The starting design is a 64-residue minibinder that lays its first helix and third strand against a helix near the C-terminus of its target, a 4-hydroxybenzoyl-CoA thioesterase from Planctomycetota.

Target: MSCTFKTTRRVEFHETDMAGIVHFANFYKYMEQAEHEYFRSLGLTIVDKQADGSIIGWPRVSAQCSFESPAYYGDLLEIRLNIERIGVKSLTMEYDLWRGKTKIARGRMKTVCCQFTHGSPMQSIAIPEWMLLKFEASMDQAE

Starting design: STLAVVLTRRGTEVTVRAKGSFPNDEEEKAGLLAVAPIVRALRANPGIERVKILLDFEREPAHQ

Co-folded model of the target and the binder:
């Protein structure tokens, strides 16, 4: 099954309840980990200091997740990330979480490209072209 | 730093292969900015229905 980026995560004991079932809030952390790993695979970070001293960041503006099957302590989850949409200033990413052939969860997160400058509030900006090329190339190389 | 860009056309699809070697993030960004206008020009061409981008970048060793 093709996707833009894929990684894995072993469910740890502290993420589960007494029955060994993952508390739903941890799925947002799993998706965040996948996002950070995806950026790193492109040579990016979610906080990128520019030569002029400003910082480009990616705050989340929405997040959602739906659950289809429980995940348990010790499960090895495969997290598949797809870029659903590249906007002028935003990325919308979909996440599919699997345990083997069992679908566990599906999530969607929207982040916005923002610039922090000295003495100024955070401001949304158009995604720099050099970043766009990296995102687009990763989608083209997804097989 | 090196950067080579090769265009290959199959019908209405053009593949832009950018191969480069850069010592740091700033030079890599400059390389990407050199590729961007090529992609933009191809996407503005009505005879080209798809532009595929392949980046093959590597990091040079630190300066000696």

The binder's helix covers target W130 and L133, flanked by salt bridges to E129, K134 and E136, while its strand runs past target A137, D140 and Q141. Edits always name binder residues, and numbers above 64 always belong to the target. All structures and outcomes here are computed, and none has been confirmed by experiment. Each trial modifies the incumbent, the best design so far.

## Trial 1: K29R+L33E

Both K29 and L33 rest against W130 before K29R+L33E. Predicted affinity is essentially unchanged, and the incumbent stays. Both replacements still touch W130. R29 gains a salt bridge to target D48, while E33 sits near the like-charged E129, so attraction and repulsion may cancel.

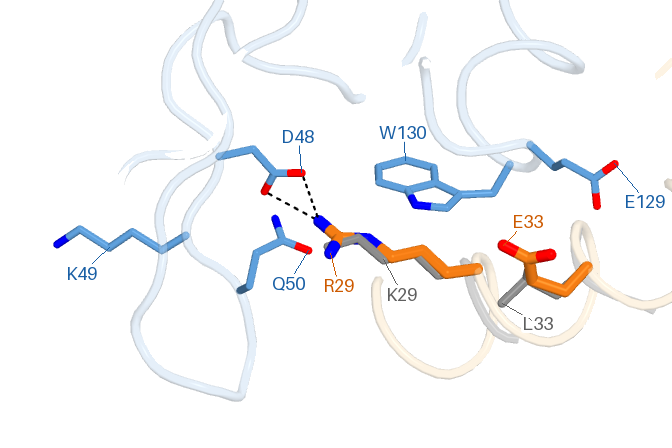
K29R+L33E near target D48, E129 and W130, with old side chains gray, new ones orange and target residues blue. Here and below, any dashes link polar atoms that lie close in one sampled model; the text counts only contacts that most of the models share.

## Trial 2: E28D+I53F

E28D+I53F shortens the acid paired with K134 and enlarges an isoleucine that touches E136 and A137 and makes a backbone hydrogen bond to D140. The calculation disfavors the pair. No reliable pose emerges, possibly because the ring crowds the strand away from the target.

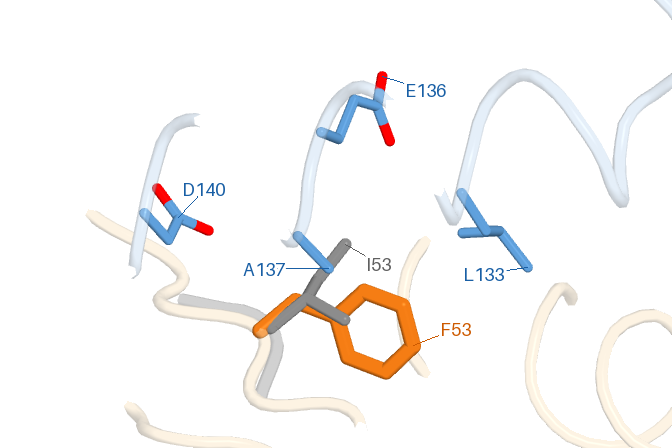
I53F beside target L133, E136, A137 and D140.

## Trial 3: L32A+A36Y

L32A+A36Y trims a leucine lying on W130, L133 and K134, and enlarges an alanine that touches only E129. Predicted affinity increases, making this the incumbent. A32 keeps W130, while Y36 spans E129, L132 and L133 and hydrogen-bonds to E136. Binder I53 and L55 now reach L133 too. The redistributed bulk plausibly seats the binder more snugly, though neither edit is tested alone.

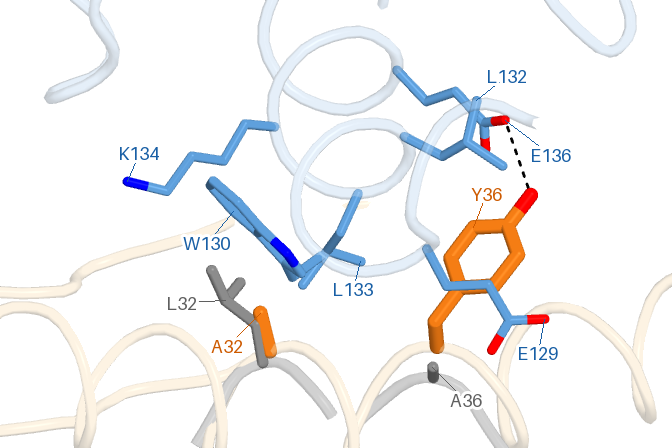
L32A+A36Y against target E129, W130, L132, L133, K134 and E136.

## Trial 4: Y36K+L55F

Y36K+L55F replaces that tyrosine, along with a leucine contacting L133, K134 and A137. Predicted affinity decreases sharply, and the binder cannot be placed with confidence. Losing the tyrosine's broad ring, crowding the strand with phenylalanine, or both could be responsible.

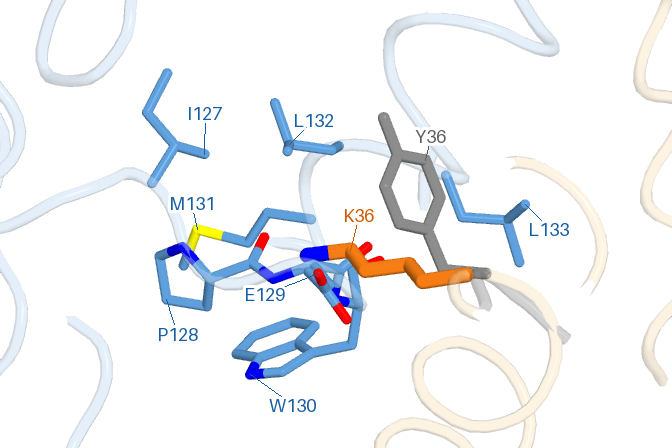
Y36K overlaid on the incumbent's pose, near target E129, L132 and L133.

## Trial 5: E26D+K29A

Before E26D+K29A, E26 only grazes target A51, whereas K29 lies on W130 and, in this incumbent, pairs with target D48. The variant is disfavored and has no dependable pose. K29A is the likelier cause, since alanine offers neither the charge nor the long aliphatic stem.

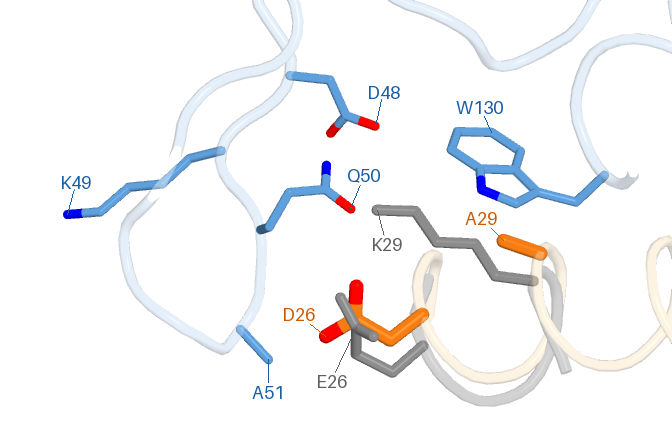
E26D+K29A overlaid on the incumbent's pose, near target D48, A51 and W130.

## Trial 6: A32L+Y36A+P37A

A32L+Y36A+P37A reverts A32, on W130, and Y36, with its reach from E129 to E136, and removes a proline that brushes E129. Predicted affinity decreases. L32 recovers its original contacts, A36 touches only E129, and A37 has no lasting partner. This supports the pairing of A32 with Y36, although the proline's loss may contribute.

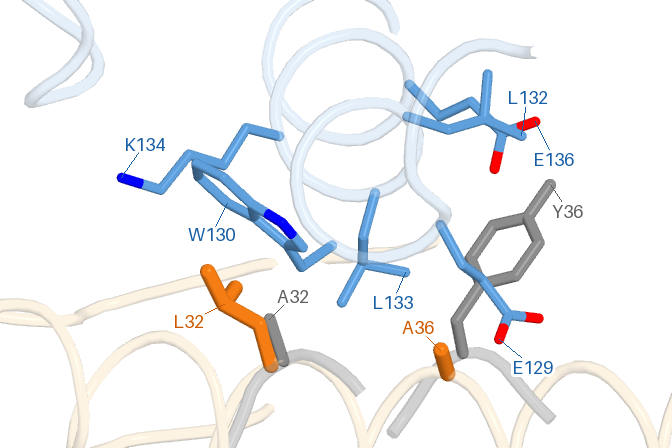
A32L+Y36A beside target E129, W130, L133 and E136.

## Trial 7: K29N+R40N+I53R

K29N+R40N+I53R alters the partners of target D48 and E129, plus the isoleucine on L133 and A137. The calculation strongly disfavors this set and settles on no clear pose. Asparagine cannot form either salt bridge, and arginine brings charge to a nonpolar patch, so all three may hurt.

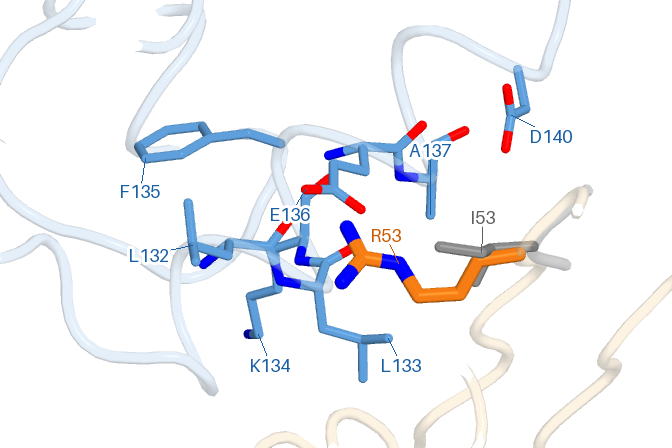
I53R overlaid on the incumbent's pose, near target L133, A137 and D140.

## Trial 8: E28D+K52F+E58R

In E28D+K52F+E58R, the outgoing E28 pairs with K134, K52 leans on D140, and E58 has no stable target contact. Predicted affinity increases greatly, and all three edits carry forward. D28 keeps the salt bridge, F52 lies against D140, and R58 still lacks a partner. These contacts do not explain the gain, though phenylalanine's preference for strands might help.

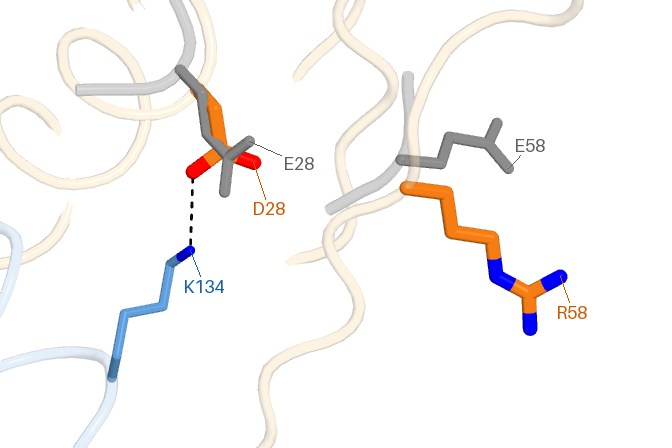
E28D+E58R shown with target K134.

## Trial 9: A32F+V35H

A32F+V35H places rings where A32 meets W130 and L133 and where V35 meets L133. The result is a steep decrease in predicted affinity, without a trustworthy pose. Phenylalanine may overfill the space between the helices, and polar histidine is probably a poor neighbor for the target's leucine.

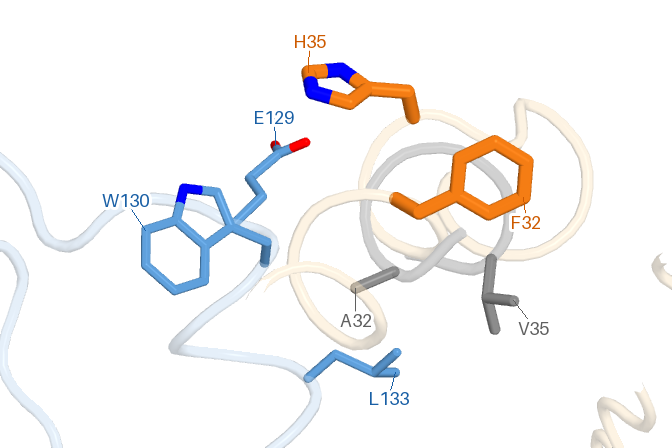
A32F+V35H overlaid on the incumbent's pose, near target E129, W130 and L133.

## Trial 10: S1G+D28E+Y36A

S1G+D28E+Y36A changes a loop serine with no steady target contact, the acid paired with K134, and the tyrosine bonded to E136. It is heavily disfavored, and its placement is uncertain. Because E28 made the same salt bridge in earlier designs, suspicion falls mainly on losing Y36.

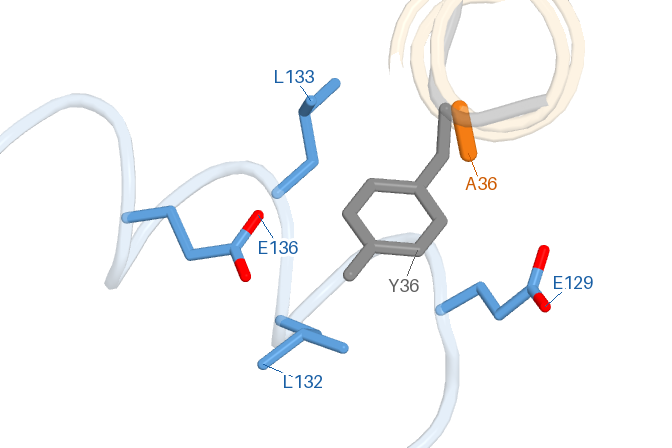
Y36A beside target E129, L132, L133 and E136.

## Trial 11: I53V+L55M

I53V+L55M edits two strand residues that share L133 and A137 and make backbone hydrogen bonds to D140 and Q141, respectively. Predicted affinity decreases markedly, with no convincing pose. Both replacements are hydrophobic, which suggests that side-chain shape matters here too.

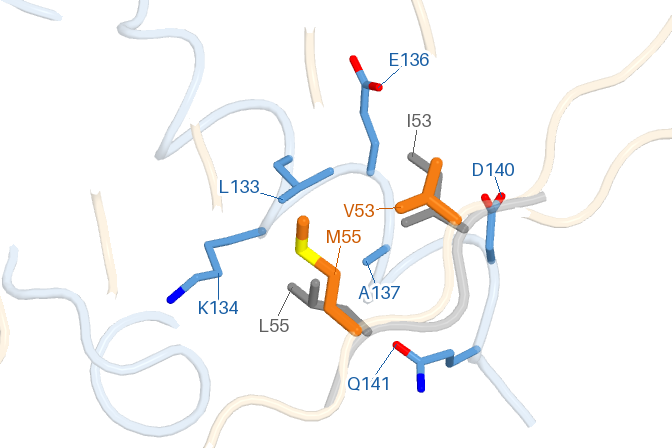
I53V+L55M overlaid on the incumbent's pose, near target L133, A137, D140 and Q141.

## Trial 12: A32I+V39I

A32I+V39I enlarges the alanine on W130 and L133 and a valine just within reach of L133. The calculation strongly disfavors it and leaves the pose unresolved. As in trial 9, bulk at position 32 may hold the helices apart when Y36 is present, but V39I cannot be excluded.

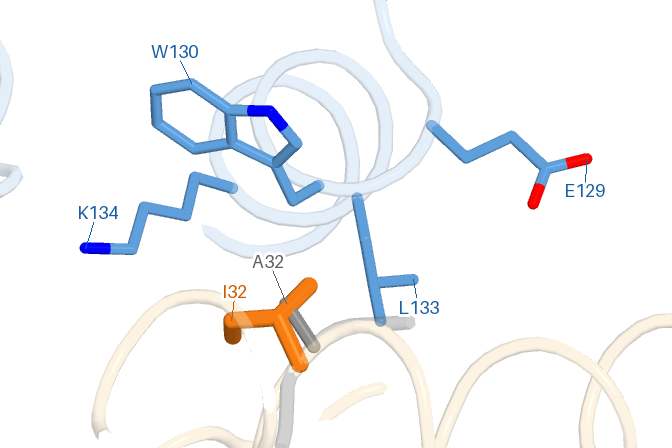
A32I beside target E129, W130, L133 and K134.

## Trial 13: K29R+L54K

K29R+L54K swaps the lysine contacting target D48 and W130 and the leucine resting on Q141. A large decrease in predicted affinity follows. R29 preserves both contacts, while K54 only skims D140 and Q141. Since K29R was part of a neutral pair in trial 1, lost packing at position 54 is the more probable explanation.

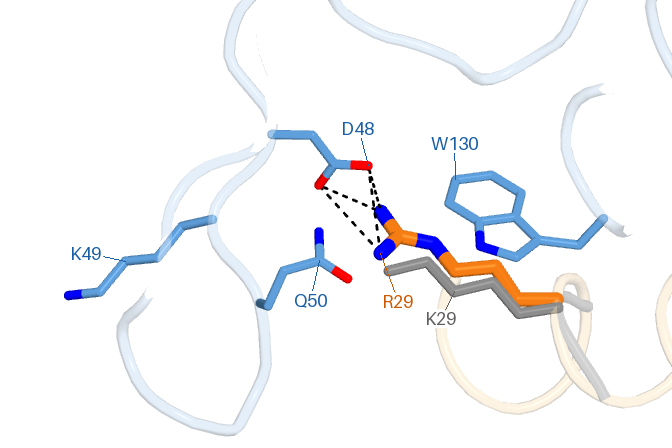
K29R beside target D48, K49, Q50 and W130.

## Trial 14: I53F+L54S

I53F+L54S changes the isoleucine on L133, E136 and A137 and its neighbor on Q141. This pair is strongly disfavored, yielding no credible pose. Phenylalanine may again fit poorly at 53, while serine would give up most of the leucine's packing surface.

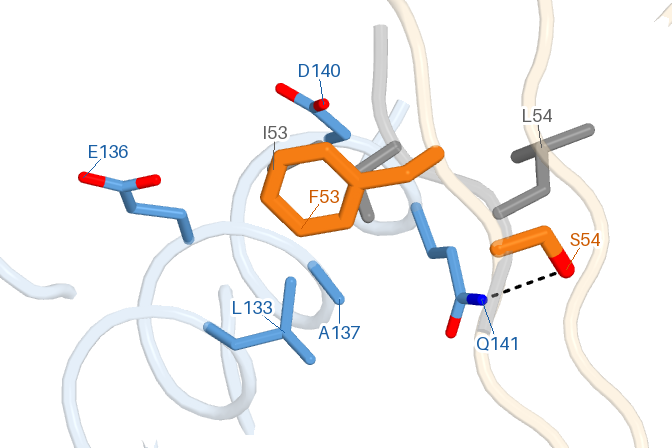
I53F+L54S against target L133, E136, A137, D140 and Q141.

## Trial 15: I53V+F57M

I53V+F57M takes one carbon from the same isoleucine and replaces a phenylalanine in glancing contact with K134. Predicted affinity decreases steeply, and no pose is well defined. I53V is shared with trial 11, hinting that valine underfills the site, although F57 could also support the binder's fold.

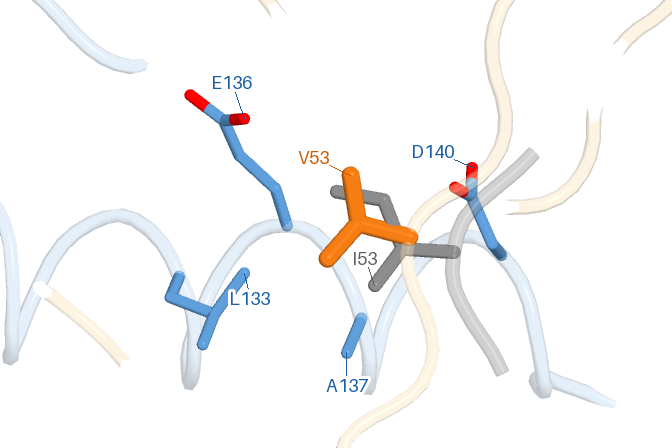
I53V overlaid on the incumbent's pose, near target L133, E136, A137 and D140.

## Trial 16: L33M+Y36D+F57W

L33M+Y36D+F57W replaces the leucine on W130, the tyrosine between E129 and E136, and the phenylalanine near K134. The calculation disfavors it by a wide margin. The binder moves to another site, where M33 touches target A25, D36 hydrogen-bonds to target H23 and F24, and W57 to target Y28 and A63. Aspartate between two glutamates plausibly makes the original site repulsive, and fresh hydrogen bonds need not mean a better interface.

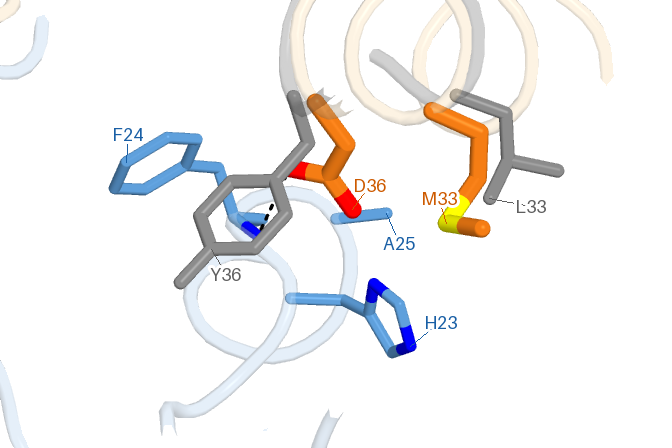
L33M+Y36D near target H23, F24 and A25, with the incumbent overlaid on the variant's pose.

## Trial 17: P23R+R40K

P23R+R40K changes a loop proline without a steady target partner and the arginine paired with E129. The calculation favors the variant, which becomes the incumbent. K40 keeps the salt bridge and also nestles against E129, while R23 makes no lasting contact. The lysine's closer fit may explain the gain, though the loop edit could act indirectly.

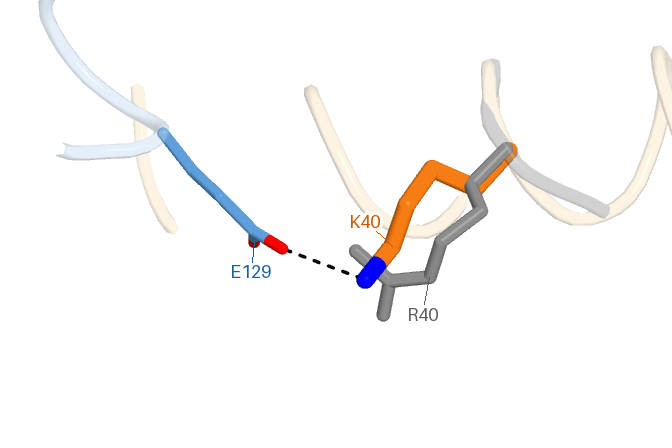
R40K beside target E129.

## Trial 18: I53K+L54Q

I53K+L54Q puts polar side chains where I53 meets L133, E136 and A137 and where L54 meets Q141. Predicted affinity decreases greatly, and the pose is indeterminate. The likely cost is lost hydrophobic packing, which the nearby target acids apparently cannot repay by attracting lysine.

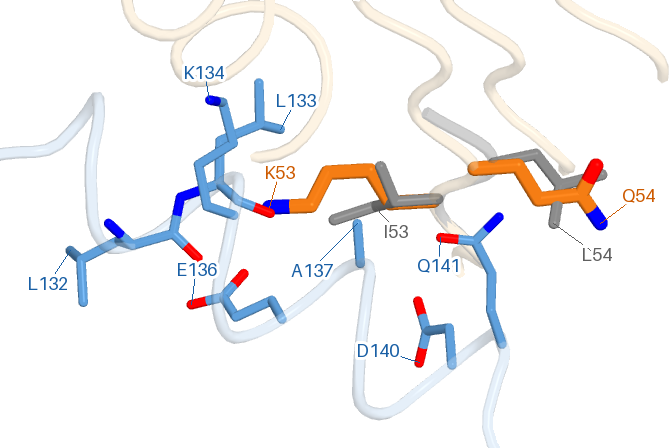
I53K+L54Q overlaid on the incumbent's pose, near target L133, E136, A137 and Q141.

## What the target wants

The best design is the incumbent from trial 17, carrying P23R+E28D+L32A+A36Y+R40K+K52F+E58R. Its interface is confidently modelled, and its predicted affinity is far above that of the start.

Final design: STLAVVLTRRGTEVTVRAKGSFRNDEEDKAGALAVYPIVKALRANPGIERVFILLDFRREPAHQ

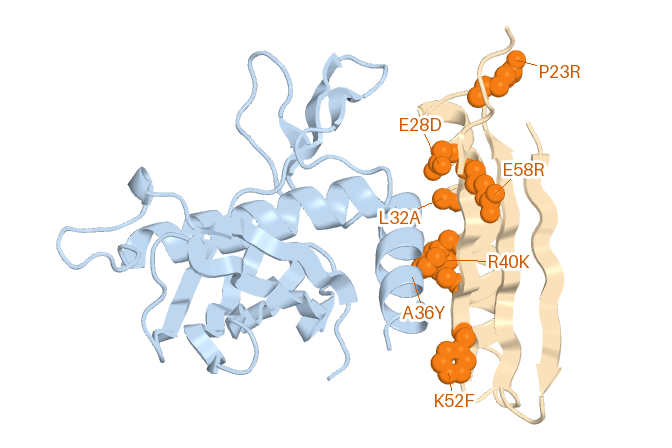
The final complex, with the target pale blue, the binder pale orange and side chains that differ from the start as orange spheres.

On the binder's helix, the predictions favor a small alanine at 32 together with a tyrosine at 36 that covers target L132 and L133 and hydrogen-bonds to E136. Binder L33 and V35 complete the cover over W130 and L133. Around this patch they favor complementary charges, with binder D28, K29, K40 and R43 facing target K134, D48, E129 and E136, respectively.

On the strand, they favor keeping the aliphatic I53, L54 and L55 against target L133, A137 and Q141, with the backbone hydrogen bond from 53 to D140 and with F52 and F57 on either side. Every variant altering I53 is disfavored, whether the replacement is smaller, aromatic or charged.

The predictions also argue against bulk at 32 alongside Y36, alanine or charge at 36, short neutral residues at 29, and polar ones at 54. Because every trial combines edits, these single-position preferences remain inferences.